# Nanobody design against a Shewanella ulleungensis DUF7035 protein

The starting design was a nanobody (VHH) that sat across strands and loops of a DUF7035 domain-containing protein from Shewanella ulleungensis. Every structure and effect on binding described here came from computation, not experiment.

Target sequence: MLKLFNYLLLLFCISFDSIADDLTPPVLEGFEITTKNVDVSESSQQVTVLLTITDESSVQPPNVVAKSVLNDSSTGFGVVRLISGDNINGTWEVKLTVPKGATAGEWRVSLFPLTDIAGNSTSFGPGVQFDNSFFVGSNSSDLD

Starting nanobody: EVQLVESGGGLVQAGGSLRLSCVASGIISSIIMAAWYRQPPGNERDWVATIFKETTAYADSVKGRFTVSRDNAKNTLYLQMNSLEPEDTATYYCWDGFDYIWGQGTLVTVSS

Backbone model:
Amino acid sequence: MLKLFNYLLLLFCISFDSIADDLTPPVLEGFEITTKNVDVSESSQQVTVLLTITDESSVQPPNVVAKSVLNDSSTGFGVVRLISGDNINGTWEVKLTVPKGATAGEWRVSLFPLTDIAGNSTSFGPGVQFDNSFFVGSNSSDLD
Amino acid sequence: EVQLVESGGGLVQAGGSLRLSCVASGIISSIIMAAWYRQPPGNERDWVATIFKETTAYADSVKGRFTVSRDNAKNTLYLQMNSLEPEDTATYYCWDGFDYIWGQGTLVTVSS
């Protein structure tokens, strides 16, 4: 009786390991745009985004871009670095460059799906949970 | 208001091809960053492909078989699906990465 029960537990443990394998996508735990306003009248400006990401295996570096709500004026891909923690639980800094003379007004940050080394990816569904807007200004303070 | 409408789903035999369309309407001036996701029956929504300007990225499971593209003049996103397999059966959704809105989905069924 006890030996048979131990074999059933071993079979269950093996099955449990297979069920748990590679099913956990990365989780975006925090999102913050630290630079909410920039003025690109005279030069390009950087906008900094902080991402806190957890994953069971290892998240790949996030890909982040931003675009004007009015047209196709956009950044390139942000320059990414890990500033604390690691690829399992860490904070990533992303610096976006808004070009000189870019379209003024509201811009929105977007993330490519977060992926991990196991091939899982995060779905960003309806009901965005974070404030993804920043504002771009032209310098109009020159007095006549 | 912004709306996304998918079309082109249907029943296809394994090995076949389909092309999905996603038409954007409303205040969006163009689809510059958008994605396709899919939800297999009884499962969560999985990422399929993303496009930003001229850059594309694909999930490993579809790489080499699926191609995402867009037509800015028609404000339309496409997903060309070749060499379809039964595991590609899902409802396919398009997603606007800047307005964070989804289409209603279009069902693709791949029979063996």

Numbering runs sequentially along each chain, without an antibody scheme. The binder's CDR1 lay against target K67, D72 and F112, and CDR2 covered V65, F77 and F112. CDR3 reached the strand bearing R108 and S110, with a backbone hydrogen bond from binder G97 to S110. Framework residues Y37, W47 and W102 met the target between P113 and P126.

Each round changed the incumbent, the best design up to that point. Changed positions belong to the binder, and their contact partners to the target.

## Round 1: S30I/M33W

In CDR1, S30 hydrogen-bonded to D72 and M33 rested against F112. With S30I/M33W, predicted affinity fell far below the incumbent's.

The variant could not be placed reliably on the target. Isoleucine cannot replace serine's hydrogen bond, and tryptophan may have crowded F112, but the two effects could not be separated.

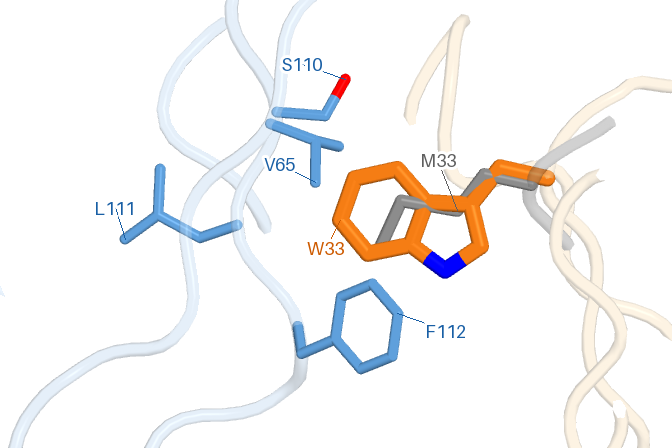
M33W near V65, S110, L111 and F112, with the old side chain gray, the new one orange and target residues blue. Dashes in these pictures mark polar contacts in a single prediction; only those that persist from model to model count as bonds in the text.

## Round 2: F98E/Y100L

In CDR3, F98 lay across V65, A66, K67, R108 and S110, while Y100 touched F130. Modelled binding of F98E/Y100L showed a large loss relative to the incumbent.

No dependable binding position emerged. Although target K67 and R108 are positive, glutamate may have been a poor substitute for a ring covering their nonpolar stems. Y100L could also have contributed.

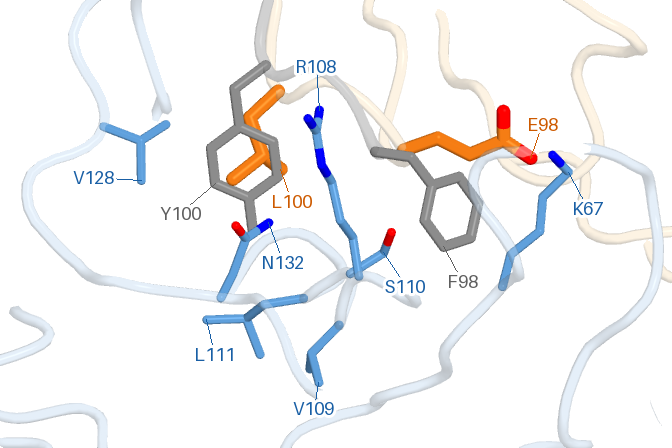
F98E/Y100L with target K67, R108, S110 and V128.

## Round 3: S30R/F52Y

S30 bonded to D72, and F52 in CDR2 nestled among V65, F77 and F112. With S30R/F52Y, binding was expected to stay about level with the incumbent.

R30 found no lasting partner, despite the negative charge on D72. Y52 kept the ring's contacts and added a hydrogen bond to the T75 backbone. A loss at one position may have offset a gain at the other, and the starting design stayed.

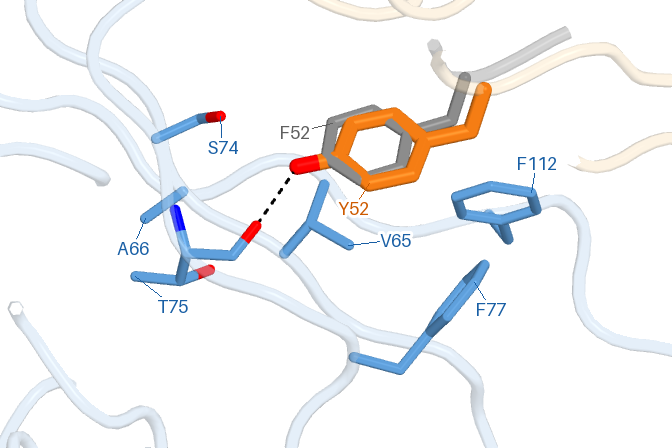
F52Y with target V65, T75, F77 and F112.

## Round 4: F52M/Y100F

F52 occupied the hydrophobic patch of V65, F77 and F112, and Y100 met F130. Variant F52M/Y100F, assessed against the target, gave a large loss in predicted affinity.

Its placement was uncertain. Flexible methionine may not have substituted for a flat ring beside the target's phenylalanines, though position 100 lost its hydroxyl at the same time.

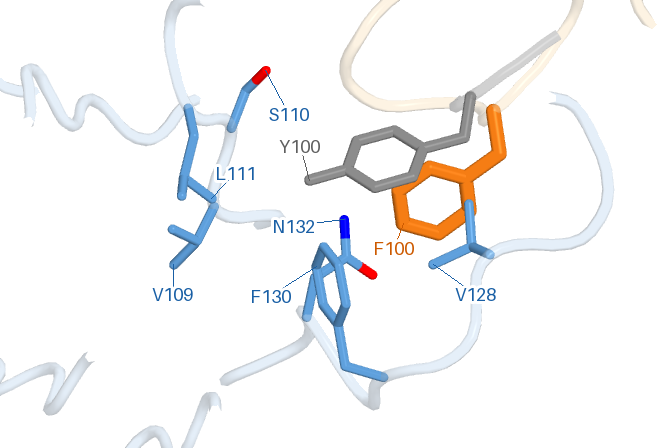
Y100F laid onto the earlier design's pose, near target S110, V128, F130 and N132.

## Round 5: W95E

W95, at the base of CDR3, leaned on F124. Carrying W95E, the binder was predicted to interact more strongly than the incumbent, and the change was kept.

E95 only grazed F124 and G125, and binder W102 lost both its packing and its backbone hydrogen bond with F124. These losses do not explain the gain. Removing a bulky ring may have let CDR3 settle differently, since Y100 now reached F124 as well as F130.

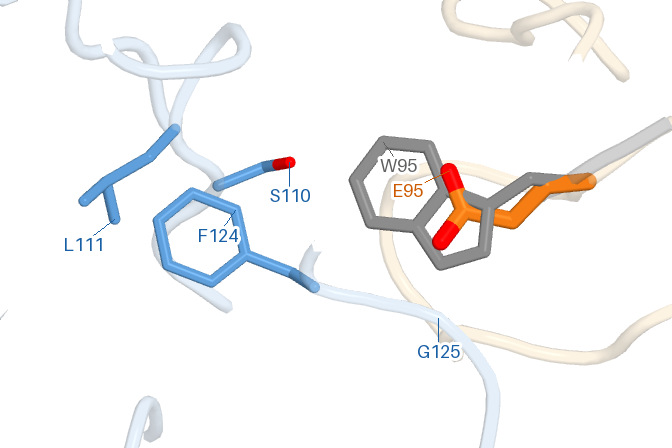
W95E with target S110, L111, F124 and G125.

## Round 6: D99N/Y100L

In CDR3, D99 formed a salt bridge with R108, and Y100 contacted F124 and F130. D99N/Y100L lowered predicted affinity relative to the incumbent.

N99 still hydrogen-bonded to R108, but without the attraction of opposite charges. L100 left both phenylalanines and only brushed N132. Either change could account for the decline.

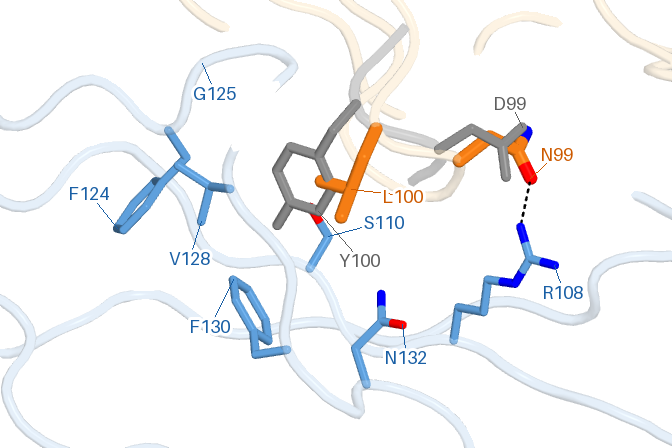
D99N/Y100L with target R108, F124, F130 and N132.

## Round 7: F52R/F98W

F52 sat among V65, F77 and F112, while F98 spanned V65, A66, K67, R108 and S110. For F52R/F98W, the computed result was a large loss in binding.

The model offered no trustworthy arrangement of the complex. Arginine brought charge to a hydrophobic patch, and tryptophan needed more room than phenylalanine, so either might have disrupted the fit.

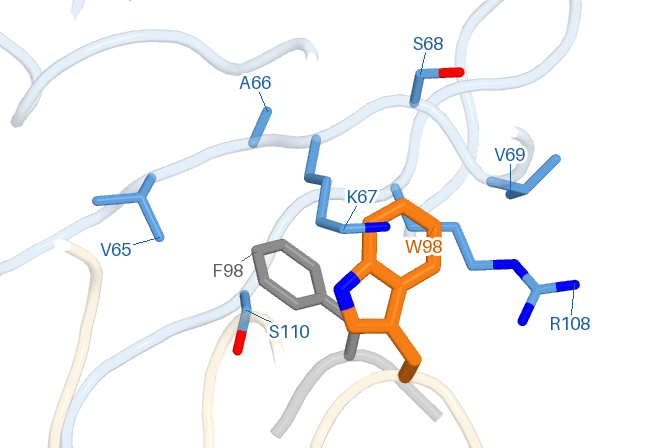
F98W laid onto the earlier design's pose, near target V65, K67, R108 and S110.

## Round 8: E95D/Y100F

E95 lightly touched F124 and G125, and Y100 lay against F124 and F130. With E95D/Y100F, binding was expected to decrease relative to the incumbent.

The shorter D95 had no consistent contact. F100 kept F130 but exchanged F124 for Q129 and N132, while binder F98 picked up V109. Drawing away from F124 and G125 may have cost more than the new contacts returned, though neither change was tested alone.

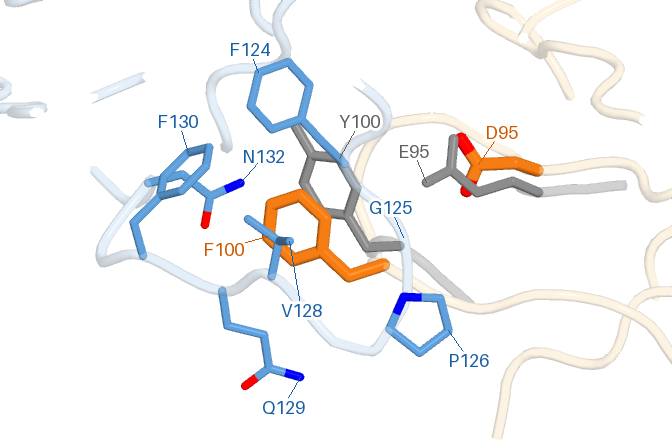
E95D/Y100F with target F124, G125, Q129, F130 and N132.

## Round 9: M33Y

M33 in CDR1 now touched S110 and F112. Variant M33Y showed a loss in predicted affinity.

Y33 retained both contacts and added a hydrogen bond to the L111 backbone, so the contacts alone do not explain the loss. Together with the tryptophan variant in round 1, it suggested that a large, rigid ring fitted poorly here.

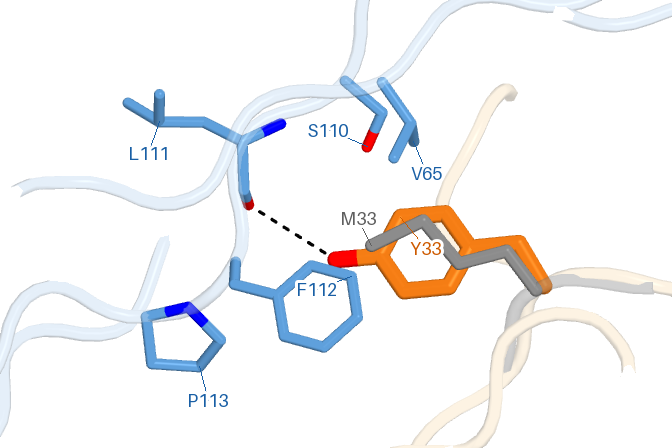
M33Y with target S110, L111 and F112.

## Round 10: A57K/Y100E

A57 in CDR2 touched F112, and Y100 rested on F124 and F130. Carrying A57K/Y100E, the binder formed a stronger modelled interaction and became the incumbent.

The longer K57 kept F112 and reached N63. E100 gave up the aromatic contacts and hydrogen-bonded to the G125 backbone. Elsewhere, binder S29 gained N71, M33 gained L111 and K53 bonded to the T75 backbone, while W102 lost G125 and P126. Glutamate can accept hydrogen bonds from a loop's exposed amides, which may have helped, but its contribution could not be separated from lysine's.

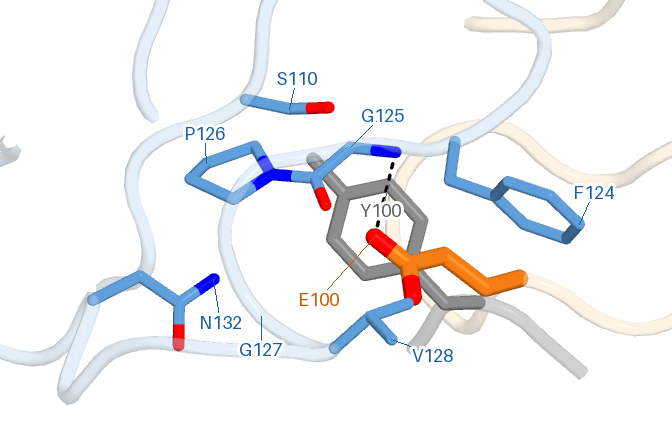
Y100E with target F124, G125, G127 and V128.

## Round 11: I32L/M33L

In CDR1, I32 contacted K67 and D72, and M33 contacted S110, L111 and F112. I32L/M33L raised predicted affinity, and both changes were carried forward.

L32 kept only K67 and L33 only F112. Across the interface, however, binder E100 settled against G127 and hydrogen-bonded to the backbones of G127 and V128. The leucines may have improved how the whole binder was seated, although neither could be credited alone.

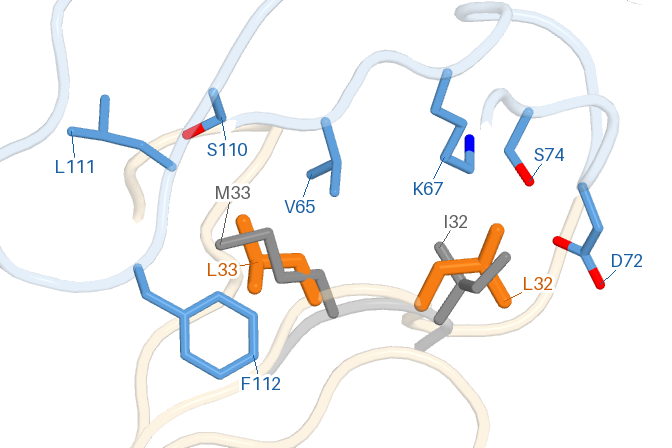
I32L/M33L with target K67, D72, S110 and F112.

## Round 12: I28N/I31L

Neither I28 nor I31 in CDR1 had a persistent contact with the target. Computed binding of I28N/I31L showed a gain, making it the new incumbent.

N28 lay against L70, while L31 remained without a partner. Binder F52 gained G76, and S29 lost N71. The L70 contact or a subtly reshaped CDR1 might have been responsible.

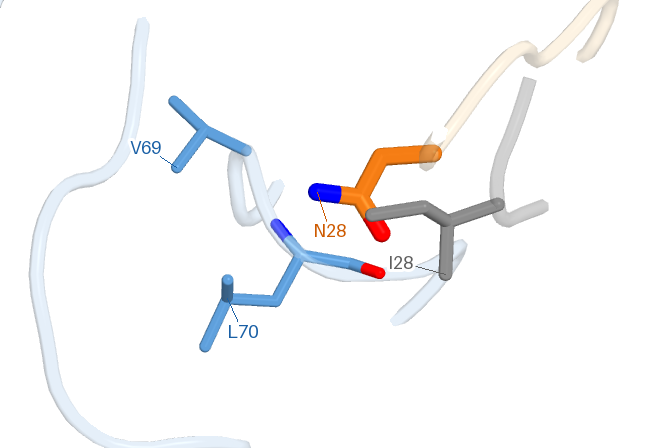
I28N with target V69 and L70.

## Round 13: K53L/E100Y

K53 in CDR2 hydrogen-bonded to S74 and the T75 backbone. E100 lay along G125 and G127, bonding to the G127 and V128 backbones. With K53L/E100Y, binding was expected to decrease sharply.

L53 lost hold of the target, and binder T50 lost P113. Y100 touched F124 and V128 and bonded to the L111 backbone instead. Giving up polar anchors on two separate target loops probably outweighed those additions, though each change's share was unknown.

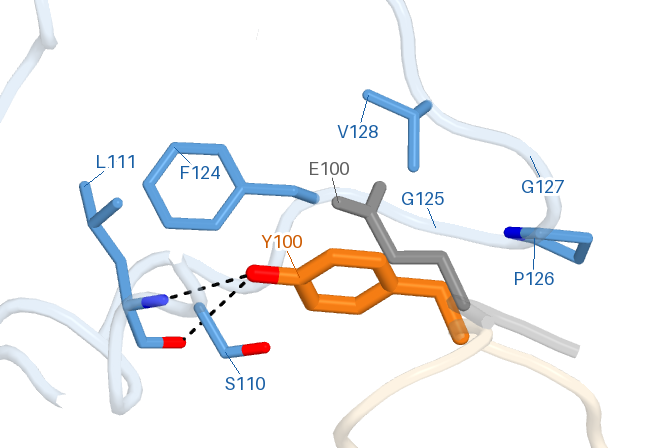
E100Y with target L111, F124, G127 and V128.

## Round 14: S30Q

S30 in CDR1 still hydrogen-bonded to D72. Variant S30Q gave a loss in predicted affinity.

Q30 touched D72 without bonding to it, and binder F52 lost G76. Serine's short reach probably suited this spacing. Arginine had also lost the bond in round 3, where F52Y may have masked the cost.

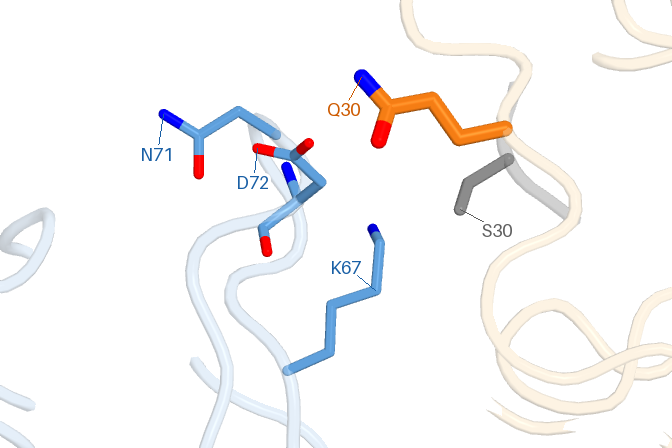
S30Q with target K67, N71 and D72.

## Round 15: F52A

F52 in CDR2 contacted V65, G76, F77 and F112. Carrying F52A, the binder was predicted to interact far more weakly than the incumbent.

The variant had no well-defined position on the target. Alanine presumably left the hydrophobic patch uncovered. This single change supported the need for a ring here, consistent with the methionine, arginine and tyrosine variants.

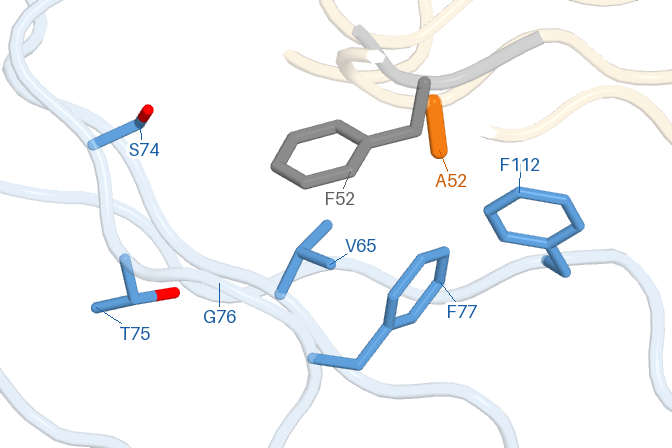
F52A laid onto the earlier design's pose, near target V65, G76, F77 and F112.

## The final design

The best design came from round 12 and carried I28N/I31L/I32L/M33L/A57K/W95E/Y100E. Its predicted binding was far better than the starting design's, and its interface was modelled with confidence.

Final nanobody: EVQLVESGGGLVQAGGSLRLSCVASGINSSLLLAAWYRQPPGNERDWVATIFKETTKYADSVKGRFTVSRDNAKNTLYLQMNSLEPEDTATYYCEDGFDEIWGQGTLVTVSS

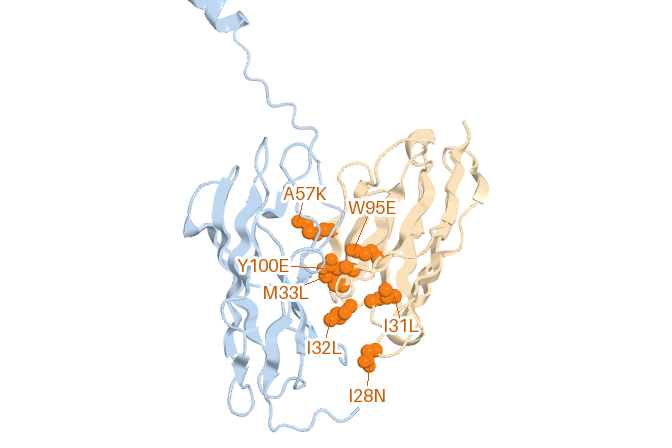
The final complex, with the target pale blue, the binder pale orange and side chains that differ from the start as orange spheres.

## What the target wanted

The predictions favored an aromatic ring at binder position 52 over target V65, F77 and F112, with leucine at 33 and lysine at 57 also meeting F112. They favored keeping F98 across K67 and R108, and D99 paired with R108, though these were only changed alongside other positions. Binder G97, Y37 and W47 supplied contacts that went untested.

Around this core, the favored design held target loops through polar side chains: S30 to D72, K53 to S74 and T75, and E100 to the G127 and V128 backbones. Glutamate was preferred to tryptophan at 95. N28, L31 and L32 accompanied predicted gains without being isolated.

The predictions argued against large rings at 33, non-aromatic residues at 52 and glutamine in place of S30. They also disfavored exchanging K53 and E100 together for more hydrophobic residues. An added hydrogen bond did not by itself guarantee better predicted binding.